Q: What surface does this antibody Fv cover on its target, an archaeal (2Fe-2S) ferredoxin domain-containing protein?

The target sequence is: MDPKGREIPGYRMHAFVCGHSRPEGSARGCCSEKNSLELMTEFKMSTRERGITDVRVQKSGCLDFCENGPTCVIYPQGEWFQITKEAIPFLIEYMDGGKLPTQFLLDLKA

The starting design is: VH: QVQLVQSGAEVKKPGASVKVSCKAFGYTFTDLNMHWVRQAPGQGLEWVGWINPDNGRARYAQKFQGRVTMTRDTSISTAYMELSRLRSDDTAVYYCARPASVDWDYFDSWGQGTMVTVSS VL: DIQMTQSPSSVSASVGDRVTIACQASQYINNDLNWYQQRPGKAPQLLIYKASSLQSGVPSRFSGSGSGTDFTLTINSLQPEDFATYYCQQDYLGPPTFGGGTKLEIK

Predicted complex (target, then binder):
């Protein structure tokens, strides 16, 4: 029996915010990891404030796209985003069931 | 060939409820949210809310929160909007409208409208 | 919510005239601005999406321009069938919101 009374595992949408994976001790590398944590925290708290209860936002390790700045992937769709403070309200609306914010999709061909 | 067909006009007294239907044709009903927009006589357009027909999830304009319920029946590709505790200022034409795609909320298909008249 | 202000609220013009309708957003909306035509007793019809893209089947005398907060719908060589009310609508962020409308009367 699940202690929270859940009947089905998983979430309708599950967002993973990339943690910066540069080696520890780099004078410049630590700022990217702190920034990603702040973005993940804001994103997660915004889902709670909006009352979106069937999603999850969490920090992950490196997702192998950190050269493009902080990134986020949302499953099950498998969509990759450049995550910024500006993007978060649009991602929240998307996770709430609104439109896909294509202006923030990760574009490796640019 | 996309078409949205709405239920017929309704006359209601204050305090009653009304349920408007919108049947979708020409596309996969569960692929796109269905929006509802109303227009009081001689007035502009006012967004009421949307429903995701795949999972039944809905969001409403703050003005209607607590009085509106949106539902759907996927077996007949039909969306519903129910507005309760009707007032005379709820007199309007109610439209269903479909966005063009999952990433844009410009409405390229509209129902013909359902006139709801609330009079004492 | 993002508020949309249309001007003028009404305009009278002659067949063949050029008519310009303005729409202003209360905050930046990029080019996420759409225009609809509504003839009396009919549902709205999409004319222009993404500020300047003409919907299929819409005559080329209609055009849209603008970005950011200030947008314009232009009708070149006005025709009798253009008698209608025109609405702008943003789909940038939050609830979709509409302008108050511009009624176009043909003289």
């Amino acid at each position: 029996m699940d202690p929270k009374g859940r009947e089905i595992p998983g979430y309708r949408m599950h967002a993973f915010v990339c943690g910066h994976s540069r080696p520890e001790g780099s004078a410049r590398g630590c700022c990217s990891e702190k920034n990603s944590l702040e973005l993940m925290t804001e994103f997660k708290m915004s889902t709670r404030e909006r009352g979106i209860t069937d999603v999850r936002v969490q920090k992950s390790g490196c997702l192998d796209f950190c050269e493009n700045g902080p990134t986020c992937v949302i499953y099950p769709q498998g969509e990759w985003f450049q995550i910024t403070k500006e993007a978060i309200p649009f991602l929240i609306e998307y996770m709430d069931g609104g439109k896909l914010p294509t202006q923030f999709l990760l574009d490796l061909k640019a | 060939q996309v078409q949205l067909v709405q239920s017929g006009a309704e006359v209601k007294k204050p305090g009653a409820s009304v349920k408007v239907s919108c049947k979708a044709f020409g596309y996969t009903f569960t692929d796109l949210n269905m929006h509802w927009v109303r227009q009081a006589p001689g007035q502009g357009l006012e967004w009421v809310g949307w429903i995701n027909p795949d999972n039944g999830r809905a969001r409403y304009a703050q003005k209607f929160q607590g009085r509106v319920t949106m539902t759907r029946d996927t077996s007949i590709s039909t969306a519903y909007m129910e507005l309760s505790r009707l007032r005379s200022d709820d007199t309007a034409v109610y439209y269903c409208a479909r966005p063009a795609s999952v990433d844009w909320d410009y409405f390229d298909s509209w129902g013909q409208g359902t006139m709801v008249t609330v009079s004492s | 919510d993002i508020q949309m202000t249309q001007s003028p609220s009404s305009v009278s013009a002659s067949v063949g005239d050029r008519v310009t309708i303005a729409c202003q957003a209360s905050q930046y909306i990029n080019n996420d601005l759409n225009w609809y035509q509504q003839r009396p007793g009919k549902a709205p019809q999409l004319l222009i999406y993404k500020a300047s893209s003409l919907q299929s089947g819409v005559p080329s005398r209609f055009s849209g321009s603008g970005s950011g907060t200030d947008f314009t719908l232009t009708i070149n060589s006005l025709q009798p069938e253009d008698f209608a009310t025109y609405y702008c609508q943003q789909d940038y962020l939050g609830p979709p919101t509409f302008g108050g409308g511009t009624k176009l009367e043909i003289k």

A: It covers a helix bearing target Pro89, Phe90, Glu93 and Asp96, the following stretch from Gly97 to Thr102, and nearby Arg12 and Asp54. Numbering runs sequentially along each chain, and VH and VL mark the binder's heavy and light chains. All structures and binding effects here are computed, not measured.

Q: Does VH Arg57His + VL Tyr92Met hold onto the target as well as the starting design?

A: No, it is predicted to hold less well. VH Arg57 forms salt bridges with target Asp54 and Asp96, while VL Tyr92 rests against target Phe90. The mutant cannot be placed reliably, but a shorter, mostly neutral histidine probably gives up those bridges.

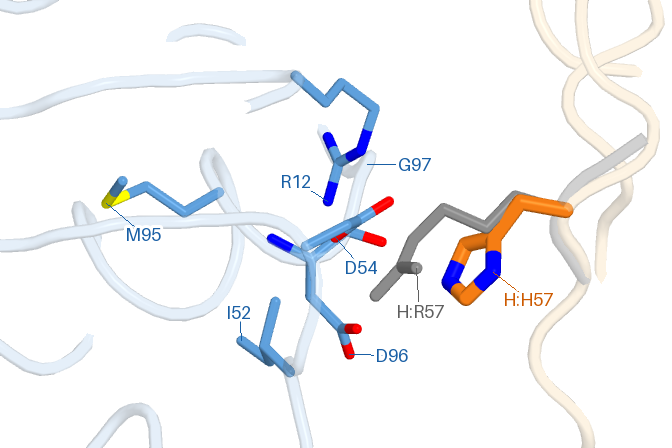
VH Arg57His overlaid on the earlier pose, with the old side chain gray, the new one orange, and target residues including Arg12, Asp54 and Asp96 blue. Here and below, any dashes link polar atoms that lie close in one sampled model; the text follows the consensus of the predictions, so the two can differ.

Q: Is binding up, down or flat after VH Asp103Pro + VL Leu93Tyr?

A: Down, by prediction. VH Asp103 lies against target Leu100 and Thr102, and VL Leu93 against the target helix. The new contacts are uncertain; proline may strain its loop, or tyrosine may crowd the helix.

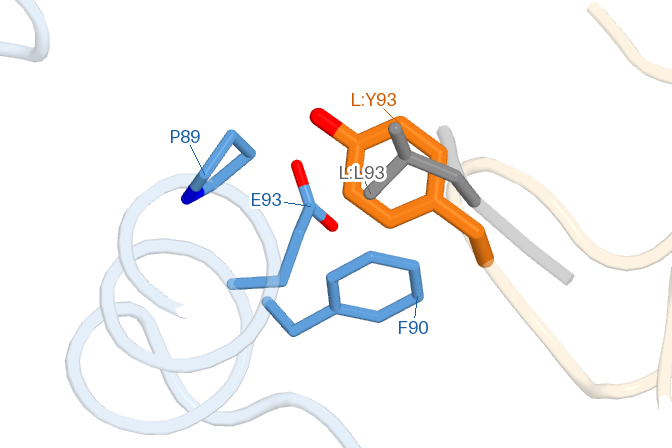
VL Leu93Tyr beside target Pro89, Phe90 and Glu93.

Q: How should VH Asn52Arg + VH Asp103Ala rank against the starting design?

A: Far above it in predicted binding. VH Asn52 has no steady target contact, whereas arginine reaches target Gly97, packing against it and hydrogen bonding to its backbone. VH Ala103 only grazes the residues that aspartate packs against, and VH Trp50 loses contact with target Asp96. The gain could reflect arginine's reach, the removal of an acid near an already acidic surface, or both. Both substitutions carry forward.

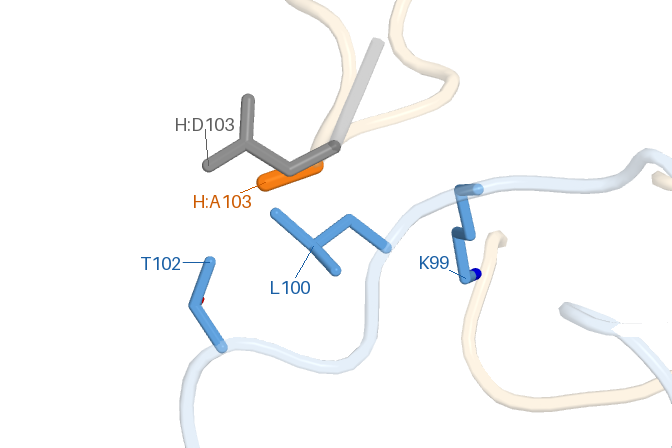
VH Asp103Ala beside target Lys99, Leu100 and Thr102.

Q: How does VH Ala103Tyr + VL Gly94Arg alter recognition, compared with this best design so far?

A: Predicted recognition worsens sharply. VH Ala103 skims target Lys99, Leu100 and Thr102, and VL Gly94 now just brushes target Glu93. No dependable pose emerges, perhaps because one or both sites lack room for a large side chain.

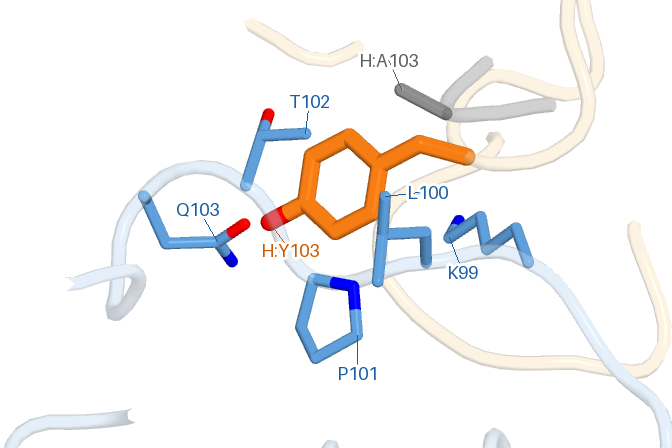
VH Ala103Tyr overlaid near target Lys99 through Gln103.

Q: Does VH Arg59Tyr + VH Asp105Glu keep its grip?

A: No, its computed grip is much weaker. VH Arg59 forms a salt bridge with target Asp96, while VH Asp105 hardly reaches target Lys99. The mutant's contacts are unresolved, but tyrosine cannot supply arginine's charge, which is a likely cost.

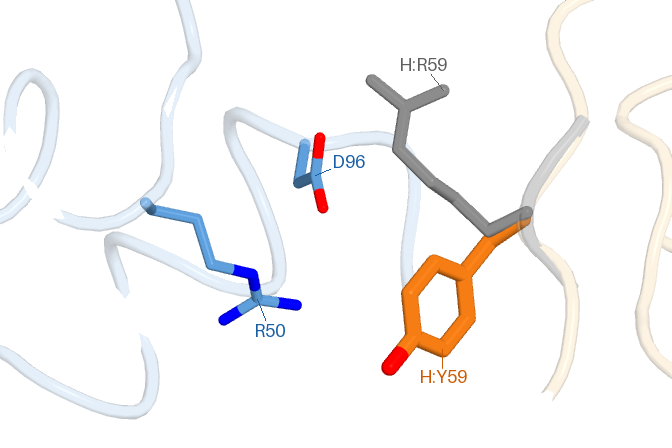
VH Arg59Tyr overlaid near target Arg50 and Asp96.

Q: Up, down or flat after VH Trp50Arg + VH Arg57Gln?

A: Far down, the predictions say, with no clear placement. VH Trp50 lies against target Gly97, where the absence of a side chain lets a ring approach the backbone. Losing that ring, or the VH Arg57 bridges to the target aspartates, could explain the drop.

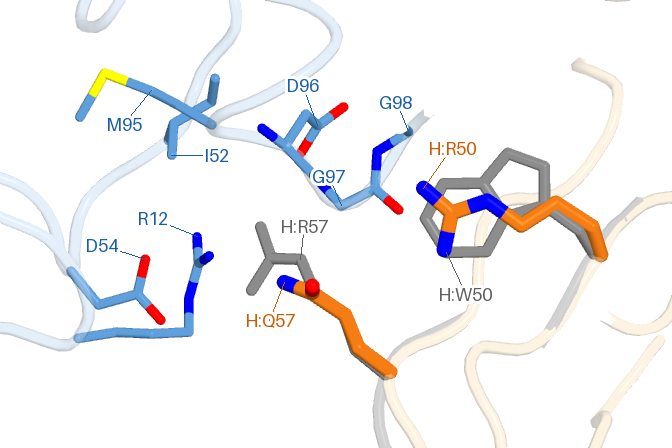
VH Trp50Arg + VH Arg57Gln overlaid near target Asp54, Asp96 and Gly97.

Q: Where does VH Arg57Asp + VH Arg59Val rank?

A: Far below the best design so far in modelled binding. Both arginines that pair with target Asp96 are gone. The resulting geometry is uncertain, but the new aspartate would probably be repelled by this acidic patch.

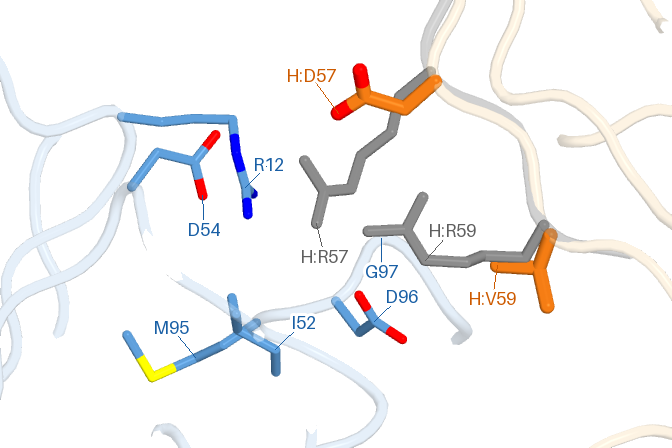
VH Arg57Asp + VH Arg59Val overlaid near target Arg12, Asp54 and Asp96.

Q: What does VH Val102Gly + VH Trp104Phe do to recognition?

A: It is expected to worsen greatly. VH Val102 shares a backbone-to-backbone hydrogen bond with target Leu100, and VH Trp104 lightly touches target Lys99. Glycine could make that bond but may leave the loop too flexible, though there is no trustworthy pose to check.

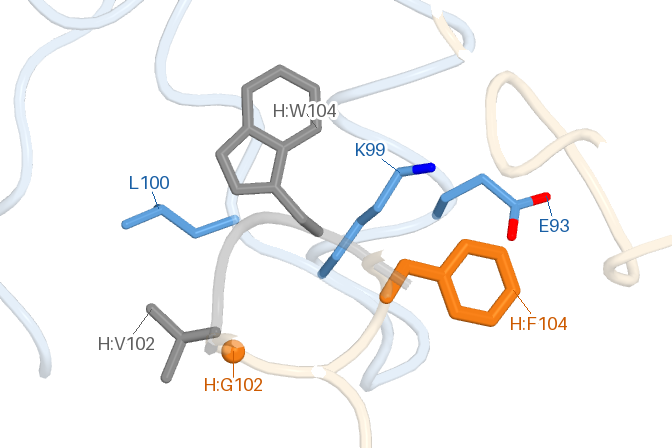
VH Val102Gly + VH Trp104Phe overlaid near target Glu93, Lys99 and Leu100.

Q: Does VH Asp105Gly + VL Tyr92Pro hold on as well as the best design so far?

A: No, its predicted hold is far poorer, and its position unclear. VL Tyr92 meets target Phe90 and bonds to target Lys99 through its own backbone. Proline removes the aromatic ring and may distort that backbone, while glycine removes an acid near the same lysine.

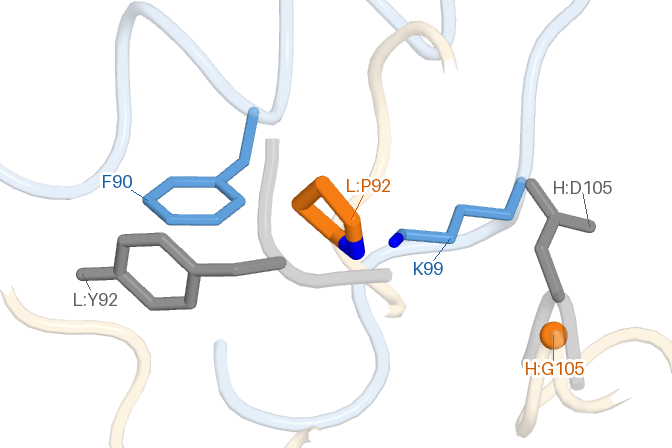
VH Asp105Gly + VL Tyr92Pro overlaid near target Phe90 and Lys99.

Q: Does binding rise, fall or stay flat with VH Ala103Pro + VH Asp105Tyr?

A: It is computed to fall steeply. Both original residues make only glancing contact around target Lys99, and the mutant has no settled pose, so the contacts do not explain the loss.

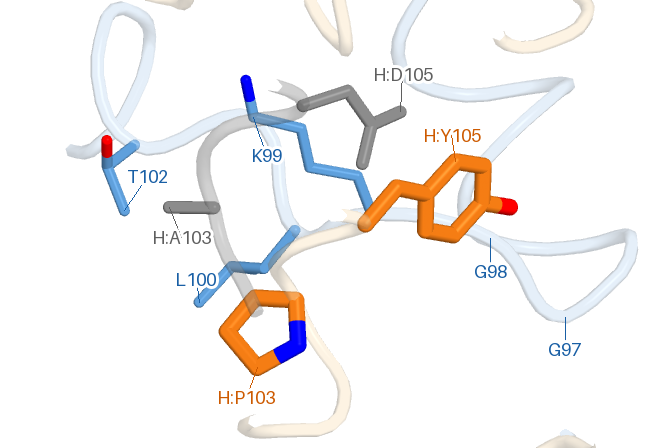
VH Ala103Pro + VH Asp105Tyr beside target Gly97 through Leu100 and Thr102.

Q: How does VH Asn33Tyr + VH Val102Trp rank?

A: Far below the best design so far in predicted binding. VH Asn33 and VH Val102 hydrogen bond to the target backbone at Gly97 and Leu100, respectively. The new contacts are unknown, but either larger side chain might obstruct this close approach.

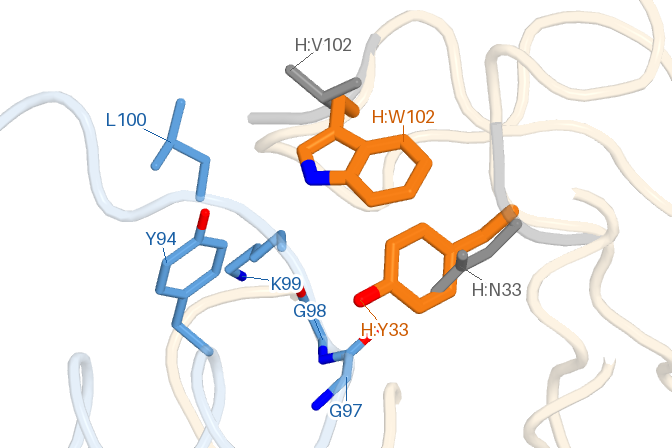
VH Asn33Tyr + VH Val102Trp overlaid near target Tyr94, Gly97 and Leu100.

Q: How does recognition respond to VH Arg59Gln + VL Asp91Pro?

A: It worsens greatly in the predictions, leaving no reliable arrangement. Neutral glutamine cannot reproduce the VH Arg59 salt bridge to target Asp96. Proline may also reshape the backbone through which VL Asp91 bonds to target Lys99.

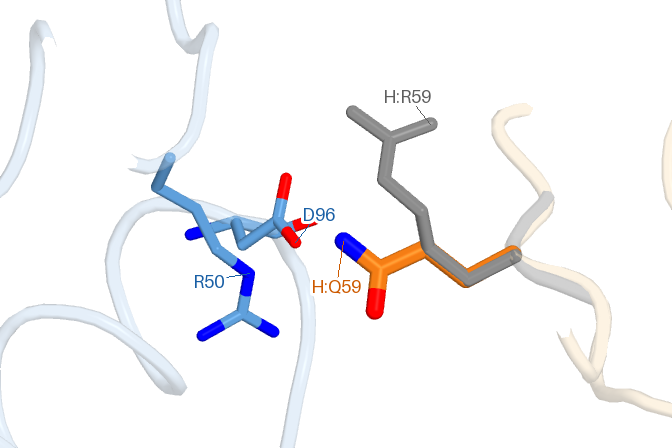
VH Arg59Gln overlaid near target Arg50 and Asp96.

Q: Is the target held as firmly by VL Asp91Gly + VL Leu93Ile?

A: No, the modelled hold is much weaker. Glycine may loosen the backbone that bonds to target Lys99, and isoleucine, branching closer to its backbone, may fit the target helix less well than leucine. Without a credible pose, both remain guesses.

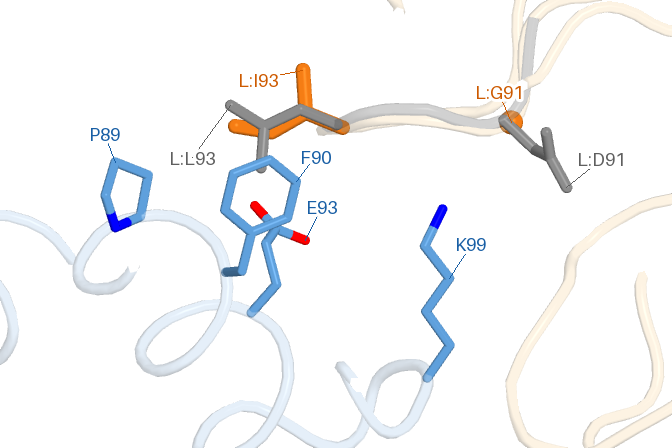
VL Asp91Gly + VL Leu93Ile overlaid near target Pro89, Phe90, Glu93 and Lys99.

Q: Up, down or flat for VH Trp50Ser + VL Leu93Asp?

A: Predicted binding is far down, and placement is uncertain. Serine offers little to replace the ring against target Gly97. Aspartate puts a negative charge where leucine meets nonpolar target Pro89 and Phe90 and acidic Glu93, probably a poor match.

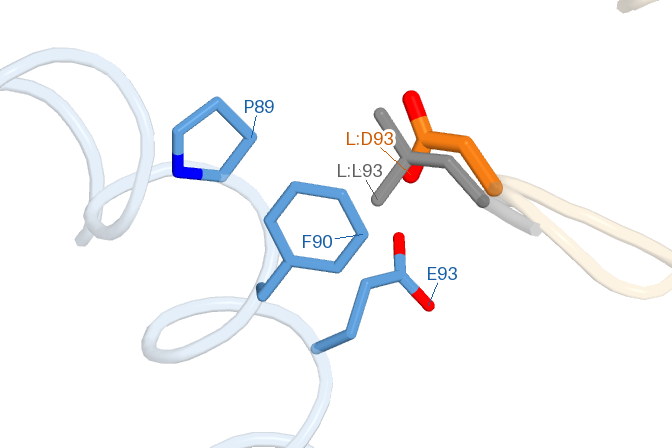
VL Leu93Asp overlaid near target Pro89, Phe90 and Glu93.

Q: Where does VH Asn33Arg + VH Val102Gly stand against the best design so far?

A: Far below it in computed binding. The original residues bond to the backbone of target Gly97 and Leu100, and their replacements cannot be located with confidence. Arginine may be too long for its site, or glycine too flexible.

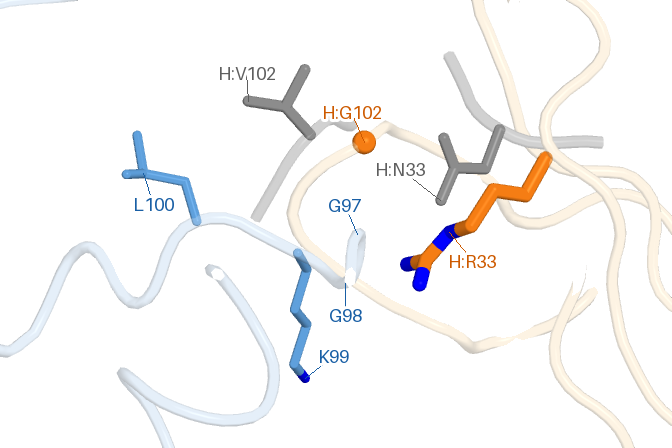
VH Asn33Arg + VH Val102Gly beside target Gly97 through Leu100.

Q: How does VH Val102Tyr + VH Trp104Val alter recognition?

A: Predicted recognition improves. VH Tyr102 keeps the backbone bond to target Leu100 and adds packing against that nonpolar residue. VH Val104, like tryptophan, only brushes target Lys99, but VH Asp105 now forms a salt bridge with that lysine, possibly because its smaller neighbour lets it approach. Neither substitution can take sole credit, and both carry forward.

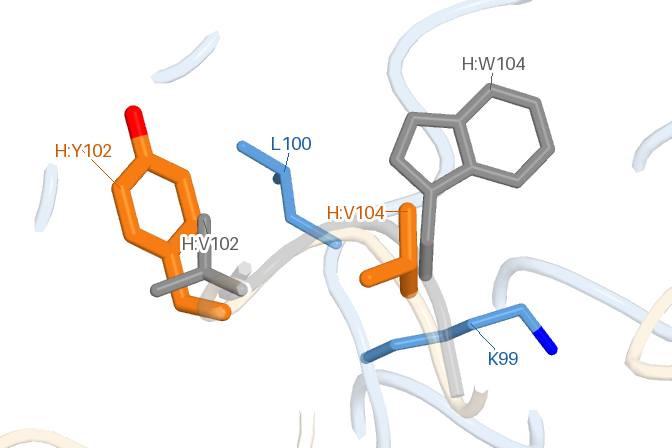
VH Val102Tyr + VH Trp104Val beside target Lys99 and Leu100.

Q: Does VH Trp50Tyr + VL Asp91Leu hold on as well as that design?

A: No, it is predicted to hold far less well, and in a different pose. Where tryptophan covers target Gly97, VH Tyr50 instead hydrogen bonds to target Arg50 and Asp96 and leans on that arginine. VL Leu91 loses the backbone bond to target Lys99 and finds no lasting contact. The new bonds apparently do not make up for the old arrangement.

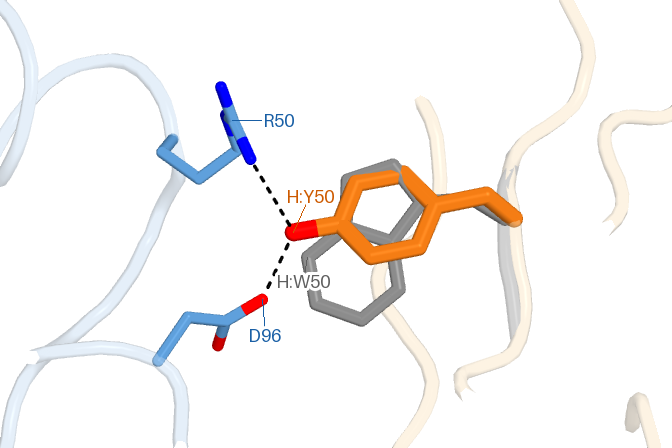
VH Trp50Tyr near target Arg50 and Asp96, with the earlier binder laid onto the mutant's pose.

Q: Is binding up, down or flat after VH Val104Ile + VL Tyr92Phe?

A: Down, by prediction. VH Ile104 grazes target Lys99 as valine does. VL Phe92 still meets target Phe90 but loses the bond to target Lys99. That bond comes from the binder's backbone, so any effect of the missing hydroxyl is probably indirect. The pose also shifts: VH Arg52 loses its bond to target Gly97 and replaces VH Arg57 against the like-charged target Arg12, while VH Asn55 gains a hydrogen bond to target Asp54.

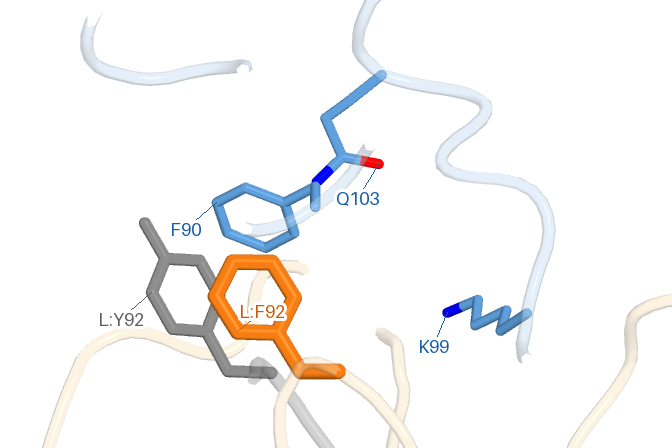
VL Tyr92Phe beside target Phe90, Lys99 and Gln103.

Q: Which design ranks highest overall?

A: The one with VH Asn52Arg + VH Val102Tyr + VH Asp103Ala + VH Trp104Val. It is predicted to bind far better than the start, with moderate confidence in its modelled interface.

Its sequence is: VH: QVQLVQSGAEVKKPGASVKVSCKAFGYTFTDLNMHWVRQAPGQGLEWVGWIRPDNGRARYAQKFQGRVTMTRDTSISTAYMELSRLRSDDTAVYYCARPASYAVDYFDSWGQGTMVTVSS VL: DIQMTQSPSSVSASVGDRVTIACQASQYINNDLNWYQQRPGKAPQLLIYKASSLQSGVPSRFSGSGSGTDFTLTINSLQPEDFATYYCQQDYLGPPTFGGGTKLEIK

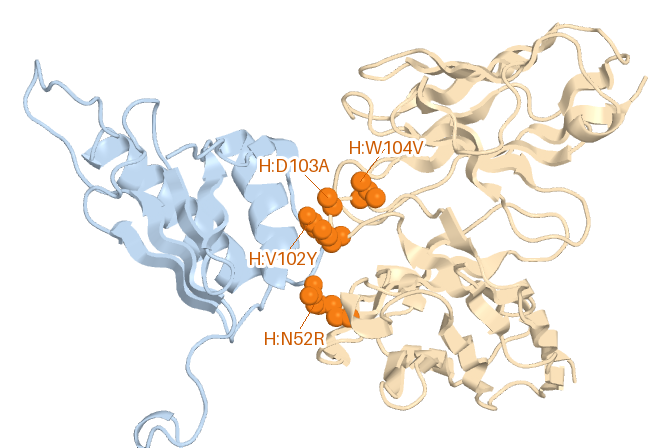
The whole final complex, with the target pale blue, the binder pale orange and side chains that differ from the start as orange spheres.

Q: What does this target want from a binder?

A: The predictions favor positive charge facing target Asp54 and Asp96, supplied by VH Arg57 and VH Arg59. Around target Gly97 they favor the broad ring of VH Trp50, with VH Asn33 and VH Arg52 bonding to the target backbone. VH Tyr102 offers target Leu100 both packing and a backbone bond, alongside small residues at VH 103 and 104. Target Lys99 is met by acidic VH Asp105 and the backbones of VL Asp91 and VL Tyr92. That tyrosine and nonpolar VL Leu93 cover the target helix, where the backbone of VL Gly94 bonds to target Glu93.

The predictions disfavor removing the salt-bridging arginines, introducing proline or glycine into the third binding loop of either chain, and adding bulk at VH 33, VH 103 or VL 94. Even mutants with conservative changes at VH 50, VL 92 or VL 93 rank lower. Because every mutant pairs two substitutions, each preference at a single position remains an inference.